The target was a four helix bundle protein from Bacteroidota.

Target sequence: MATIQSFEDLKVWQKSRILCNEIFDLITTGKFSKDFALVDQINKSSGSVMDNIAEGFGRMGNKEFINFLTYTYGSALECKSQLYRALDRKYMSKEKSEELFDLIEEIKKMTNALISYLGHSDLKGQKFKVRDNKKG

Starting nanobody, numbered sequentially along the chain: QVQLQESGGGLVQAGGSLRLSCAASGSDVSSLDIDWDRQAPGKQRELVATILPSGYKYYADSVKGRFTISRDNAKNTVYLQMNSLKPEDTAVYYCNAGPGPVFIFLGGYWGQGTQVTVSS

In silico complex, binder last:
Amino acid sequence: MATIQSFEDLKVWQKSRILCNEIFDLITTGKFSKDFALVDQINKSSGSVMDNIAEGFGRMGNKEFINFLTYTYGSALECKSQLYRALDRKYMSKEKSEELFDLIEEIKKMTNALISYLGHSDLKGQKFKVRDNKKG
Amino acid sequence: QVQLQESGGGLVQAGGSLRLSCAASGSDVSSLDIDWDRQAPGKQRELVATILPSGYKYYADSVKGRFTISRDNAKNTVYLQMNSLKPEDTAVYYCNAGPGPVFIFLGGYWGQGTQVTVSS
Repeated sequence: MATIQSFEDLKVWQKSRILCNEIFDLITTGKFSKDFALVDQINKSSGSVMDNIAEGFGRMGNKEFINFLTYTYGSALECKSQLYRALDRKYMSKEKSEELFDLIEEIKKMTNALISYLGHSDLKGQKFKVRDNKKG
Repeated sequence: QVQLQESGGGLVQAGGSLRLSCAASGSDVSSLDIDWDRQAPGKQRELVATILPSGYKYYADSVKGRFTISRDNAKNTVYLQMNSLKPEDTAVYYCNAGPGPVFIFLGGYWGQGTQVTVSS
């Protein structure tokens, strides 16, 4: 069984990285690239999805991690709202929007599942699991 | 309960091709987020390719243009076609589905893996 030793091992982080790359491709081409205000907003919100997972993972304790994961969830919603604006402004096809919405929904589901898992461990008085050290 | 079984690994010379299969039972592959991951000895597990229910596909930079993920709903199977194989592709390849009902850090249901060995 694989052991989680770094935030790069987390599926939710990996999918968030994919989202960030997709957003970058959208905001650097075509009419979207010229809407500087929306470009700035969505670049920040999509980056926050990814970065809050990594920061929360690096903190000691499940409660701290949960706090950062709630920021990830909020940023995913913000990014989705901004994509609706991009769709309405005709910056991407309807098909592309459906793909990105699907990816965001997957990220939201994973984030909620992780929050629930971490919260359940705290409520039962279980210790925060010590991450295994790599053995040489 | 979703179960996944990988097959199609083996020994192949550099430049060759292999097709990996991930057969699912307990759920339709058309409704699952299916990933192929790989892990070489002494290395971290890495995401290789993704296919989402919508048909969205992702490939890691190291395999882009050489690997193709696809889904056959009639056979309830996801494939990874691996072309132009390099020694660096040597690893155990895992298919996995997520999120599942027991979602933790690893992201859902996992198969047992299939070994791919690429000789120089």

All structures and binding outcomes here were computed, not measured.

The first variant, L52W in the binder's CDR2, was predicted to fall far short of the incumbent, at this point the starting design. The leucine had rested against L103 on a target helix. With tryptophan there was no reliable pose and so no new contacts to examine, but the large, rigid ring may simply not have fitted.

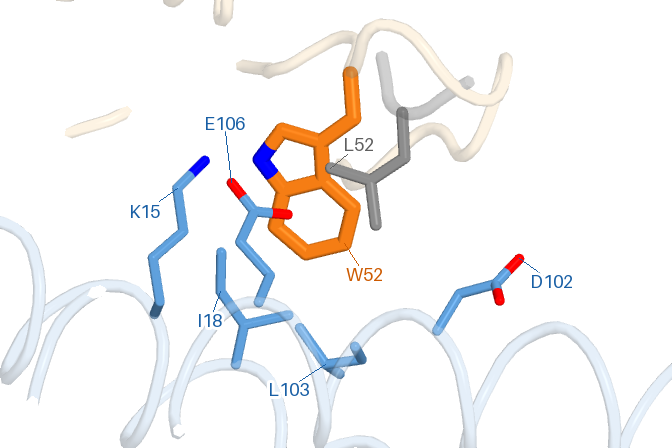
L52W near target K15, I18, D102, L103 and E106, with the old side chain in gray, the new one in orange and target residues in blue. Only one of the repeated predictions is pictured each time, with dashes for its possible hydrogen bonds; the text follows the consensus of the predictions, so the two can differ.

D33Y, in CDR1, appeared to impair binding severely in the prediction. The aspartate had formed a salt bridge with target K15 while pressing against target E106, a like charge. Tyrosine removed that charge but added considerable bulk, and the complex could no longer be placed with confidence. Crowding was a plausible cause.

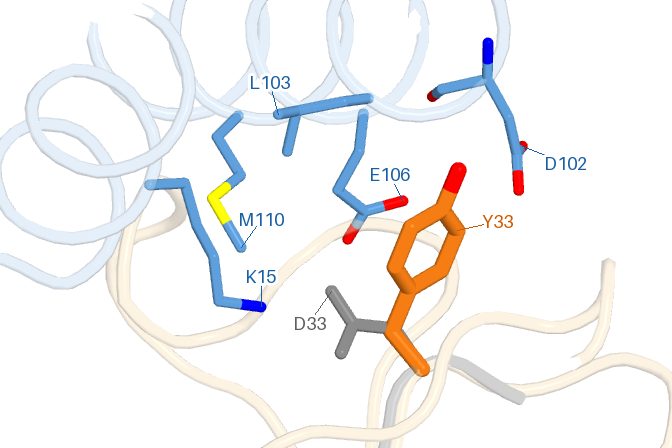
D33Y near target K15, L103, E106 and M110, with the variant laid onto the earlier design's pose.

The L52K variant's predicted binding was far below the incumbent's. Although the target had acidic residues nearby, exchanging the leucine that touched target L103 for a long, charged lysine left no dependable pose. Together with the tryptophan result, this suggested that the site preferred a compact nonpolar side chain.

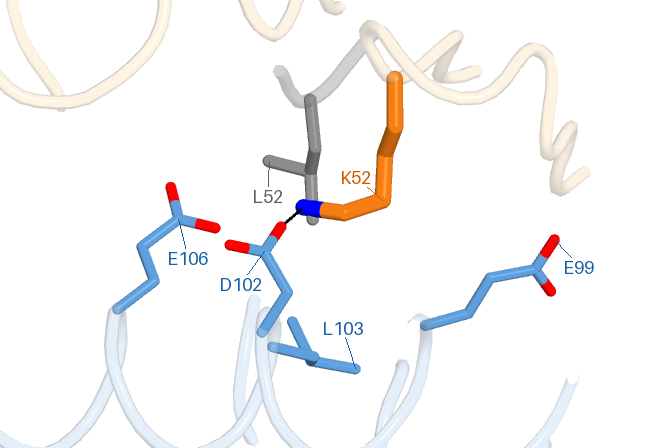
L52K near target E99, D102, L103 and E106.

For the D33T variant, binding was expected to be stronger than the incumbent's. The pose shifted, and the threonine gave up the salt bridge to target K15 but hydrogen-bonded to target E106 while still lying against it. A likely repulsion had become a favorable polar contact. Since tyrosine had also removed the charge, threonine's small size probably mattered too. D33T was carried forward.

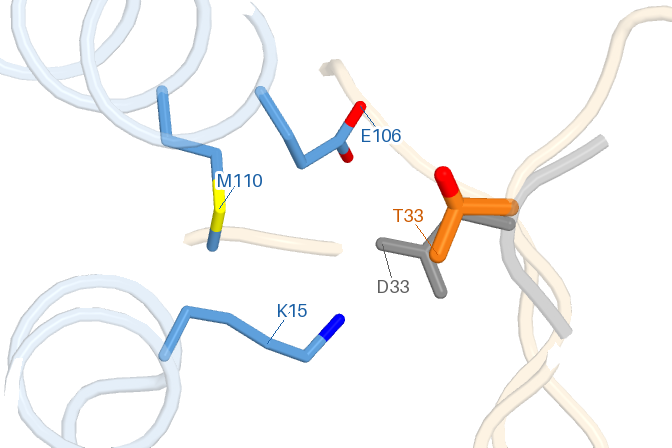
D33T near target K15, E106 and M110.

With Y58I in CDR2 and P99V in CDR3, the binder was predicted to underperform the incumbent. The isoleucine kept the tyrosine's contact with target I18 and added target L103, whereas the valine lost the proline's contact with target K109. In the shifted pose, binder L47 reached target K15 and binder K64 paired with target E22. Binder L52 moved from target L103 to E106, and binder S54 lost its packing and backbone hydrogen bond with target D102. With gains and losses mixed, neither mutation could be singled out.

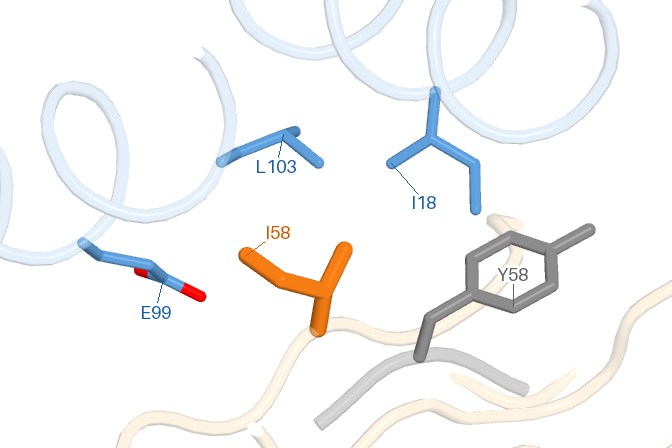
Y58I near target I18, E99 and L103.

The next variant carried D35W in CDR1, and its predicted standing was far below the incumbent's. The aspartate had formed salt bridges with K11 and K15, which sit about a turn apart on a target helix. Tryptophan could not replace that charge pairing and needed much more room, either of which might explain why no trustworthy pose emerged.

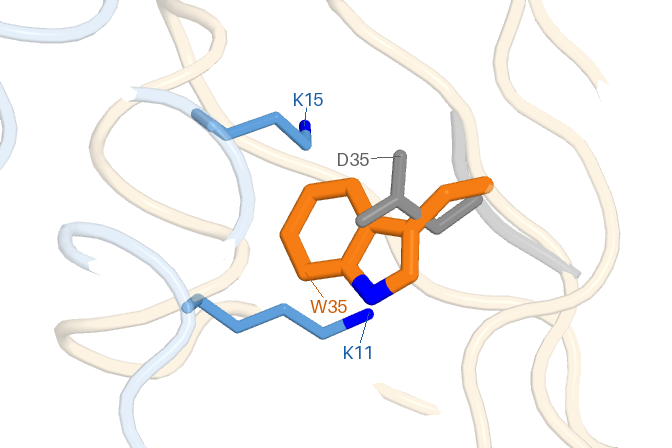
D35W near target K11 and K15, with the variant laid onto the earlier design's pose.

Y58F in CDR2, together with G100E in CDR3, appeared to improve modelled binding. The tyrosine had touched only target I18, but the phenylalanine lay across target I18, E22, E99 and L103. A ring without a hydroxyl plausibly suited this patch of aliphatic residues and glutamate stems. Binder position 100 made no lasting contact as either glycine or glutamate, though an indirect effect remained possible, so the credit could not be divided.

The pose also shifted. Binder Q44 gained a hydrogen bond to target S6, and binder L47 settled against target Q14 and K15. Binder L52 left target L103, and binder S54 lost its packing and backbone bond with target D102. The same losses had occurred with Y58I and P99V, so they were evidently not decisive alone. Both Y58F and G100E joined the incumbent.

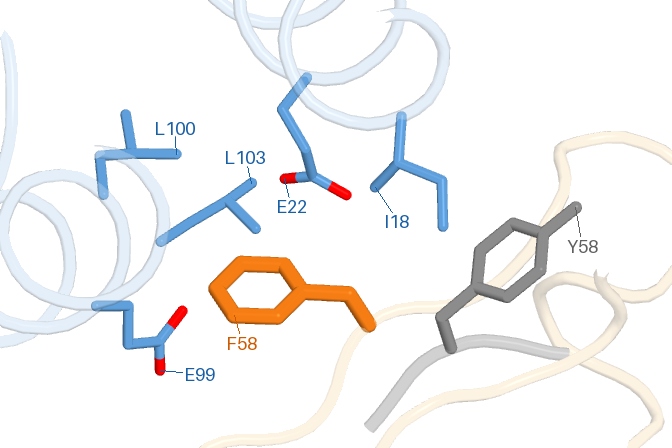
Y58F near target I18, E22, E99, L100 and L103.

The variant combining L52R in CDR2 with G107Y in CDR3 was predicted to bind far more weakly than the incumbent. The leucine had by now been resting on target D102 and E106. Arginine formed salt bridges with both and touched target D102 and L103, but it also brought its positive charge close to target K15. The glycine had grazed target I4, D9 and K11, while the tyrosine found no steady partner.

As the pose moved, binder D35 came close to the like-charged target E106, binder T33 lost its hydrogen bond to that residue, and binder L47 left target Q14 and K15. The new salt bridges and a hydrogen bond from binder Y56 to target E22 apparently did not compensate. The result fitted the earlier trouble with long or bulky residues at binder position 52, but G107Y may have contributed.

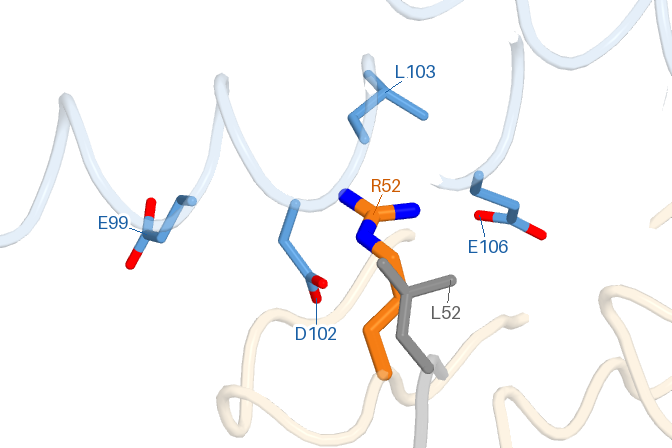
L52R near target E99, D102, L103 and E106.

For Y56L, in CDR2, expected binding was much weaker than the incumbent's. The tyrosine had lain along target E98, E99 and D102 and hydrogen-bonded to E98. Leucine still touched target E99 and D102 but lost E98. It presumably fared badly because it covered acidic groups without offering them a hydrogen bond.

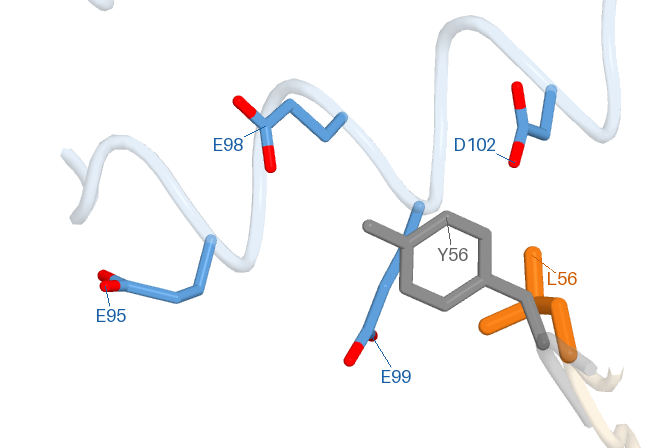
Y56L near target E95, E98, E99 and D102.

With Y56S in place, the binder was predicted to outbind the incumbent. Serine also gave up target E98, but it stayed against target E99 and made a hydrogen bond to target D102. Elsewhere, binder W110 gained contact with target K11. Comparing tyrosine, leucine and serine suggested that this acidic surface needed a hydroxyl more than it needed bulk. Y56S was kept.

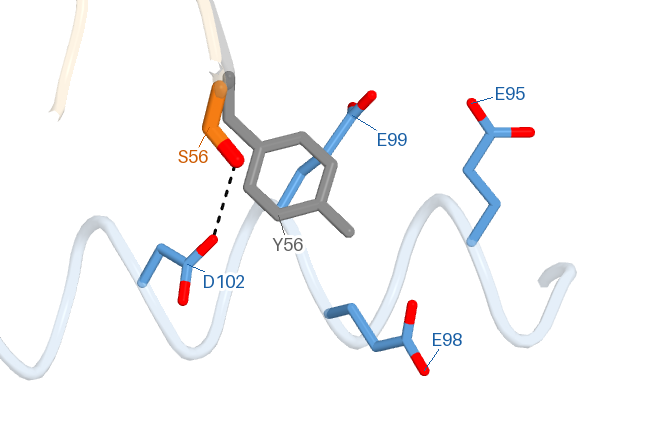
Y56S near target E95, E98, E99 and D102.

The I104Y variant, in CDR3, was computed to be about level with the incumbent. The isoleucine had only brushed target K11 and M110, and the tyrosine held no steady contact. Binder F105 lost target F128 and binder L106 lost target I4, at no evident cost. The incumbent was retained.

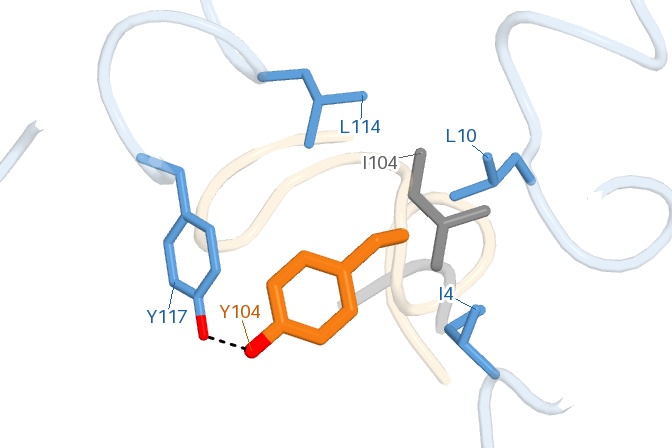
I104Y near target I4, L10, L114 and Y117, with the old binder laid onto the new pose.

I104V appeared to have no appreciable effect on predicted binding. The smaller valine nestled against target M110 and A113, a reasonable nonpolar match where isoleucine had made only glancing contact. The contacts did not explain why this brought no gain, and the mutation was not adopted.

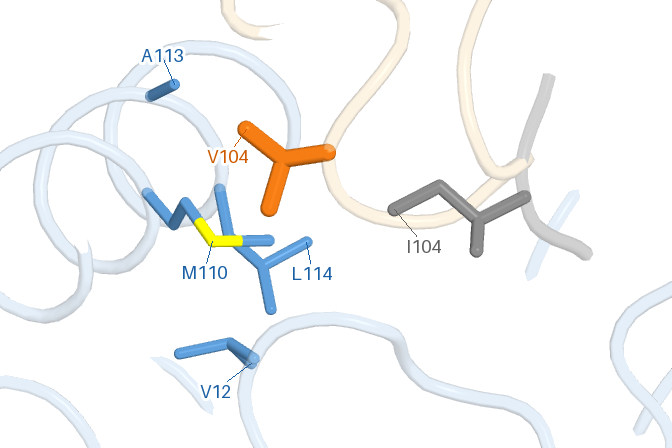
I104V near target V12, M110, A113 and L114, with the old binder laid onto the new pose.

The G108Y variant's predicted binding roughly paralleled the incumbent's. Neither glycine nor tyrosine engaged the target steadily from this CDR3 position, so the ring probably had room but no partner. Binder W110 lost its contact with target K11 without apparent penalty. The glycine stayed.

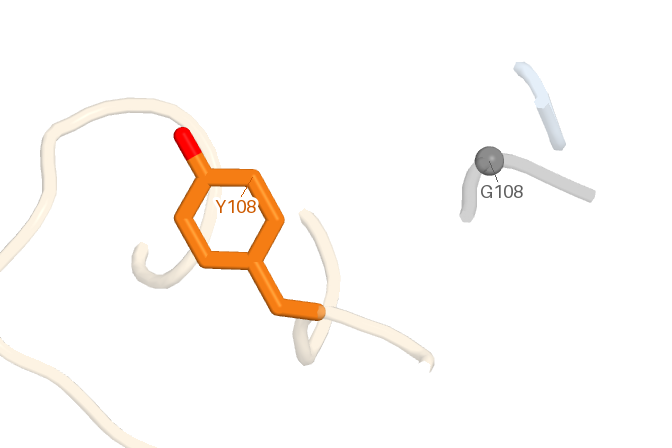
G108Y, with the old binder laid onto the new pose and no target residue close enough to be drawn.

For the variant with D35E in CDR1 and F103E in CDR3, binding was expected to be weaker than the incumbent's. Binder E35 preserved the salt bridges to target K11 and K15 and added packing against K15. Binder E103 lost the phenylalanine's contact with N133 in the target's C-terminal tail and found no replacement. That loss was the more visible cost, but the longer acid at position 35 could not be ruled out.

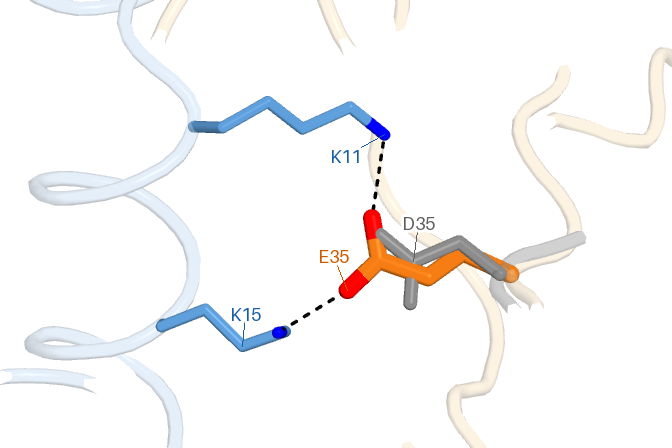
D35E near target K11 and K15.

With P99L in CDR3, the binder was predicted to match the incumbent. The proline no longer had a stable contact in the current pose, and leucine reached target K109 and M110. As with I104V, extra nonpolar contact along this part of the helix brought no clear benefit, and the incumbent stood.

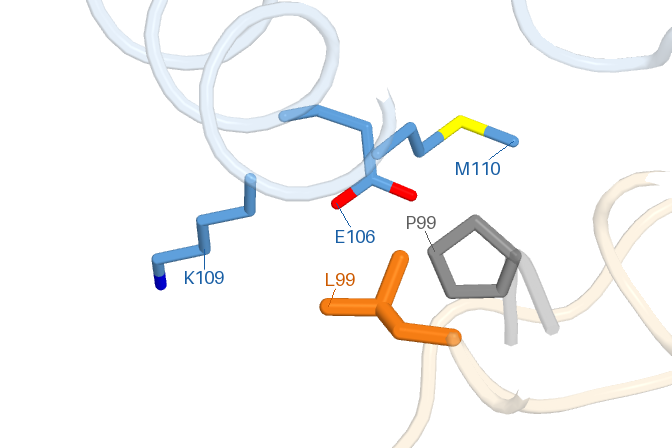
P99L near target E106, K109 and M110.

The pairing of S54T in CDR2 with I104V in CDR3 came out about even with the incumbent in predicted binding. Threonine kept the serine's hydrogen bond to target D102 and added packing against it, suggesting that either small hydroxyl residue could serve. This time the valine made no steady contact. The pose shifted, separating binder F105 from target F128 and binder W110 from target K11. Neither mutation was carried forward.

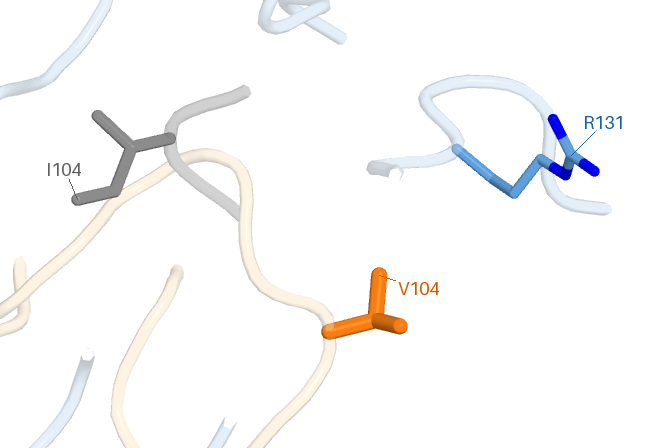
I104V near target R131, with the old binder laid onto the new pose.

Y109Q, in CDR3, appeared to leave modelled binding essentially unchanged. The tyrosine had lain against target N133 and K134, whereas the glutamine made no lasting contact in a shifted pose. These contacts with the target's tail therefore seemed dispensable, perhaps because the tail was mobile. The incumbent remained in place.

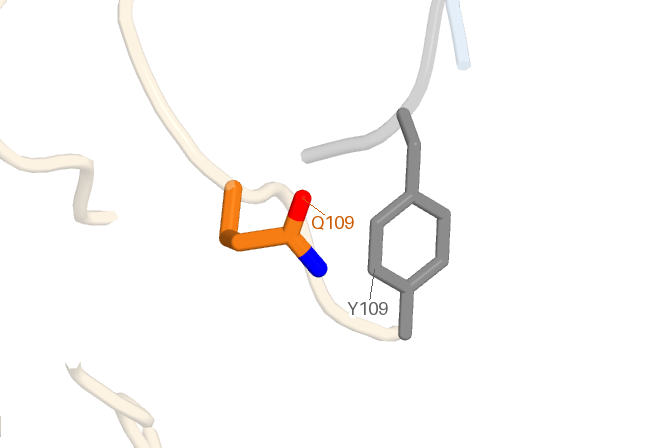
Y109Q, with the old binder laid onto the new pose and no target residue close enough to be drawn.

The best design overall carried D33T, Y56S, Y58F and G100E. It had a confidently modelled interface and was predicted to bind far better than the starting nanobody.

Final sequence: QVQLQESGGGLVQAGGSLRLSCAASGSDVSSLTIDWDRQAPGKQRELVATILPSGSKFYADSVKGRFTISRDNAKNTVYLQMNSLKPEDTAVYYCNAGPEPVFIFLGGYWGQGTQVTVSS

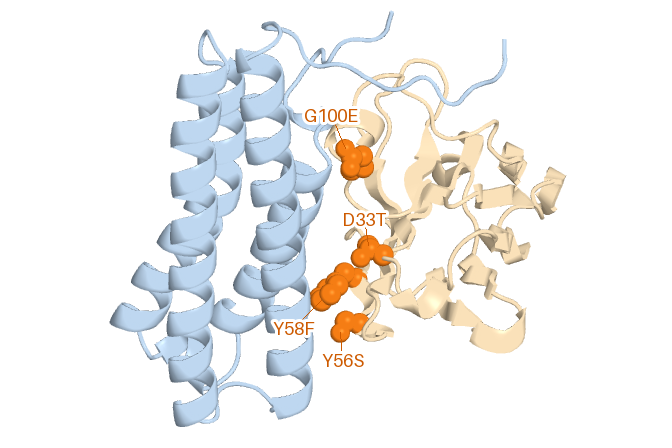
The final complex, with the target in pale blue, the binder in pale orange and the side chains that differ from the start as orange spheres.

Against this target, the predictions favored small hydroxyl side chains facing the acidic helix, with binder T33 bonding to target E106 and binder S54 and S56 bonding to target D102. They favored keeping a leucine at binder position 52 and an acid at position 35, which paired with target K11 and K15 while binder D37 also engaged K11. Phenylalanine at binder position 58 suited the patch around target I18 and L103, although it was only tested alongside G100E.

Other contacts supported the final model without being tested by mutation. Binder F105 lay among target I4, L10, L114, Y117 and F128, binder L47 rested on target Q14, K15 and I18, and binder K64 paired with target E22 and D25. The substitutions tried alone at binder positions 99, 104, 108 and 109 made little predicted difference.

The predictions argued against large aromatics at binder positions 33, 35 and 52, long cationic residues at 52, leucine at 56, and acidic groups close to target E106. They rewarded matching each side chain's size and polarity to its patch more than simply adding contacts.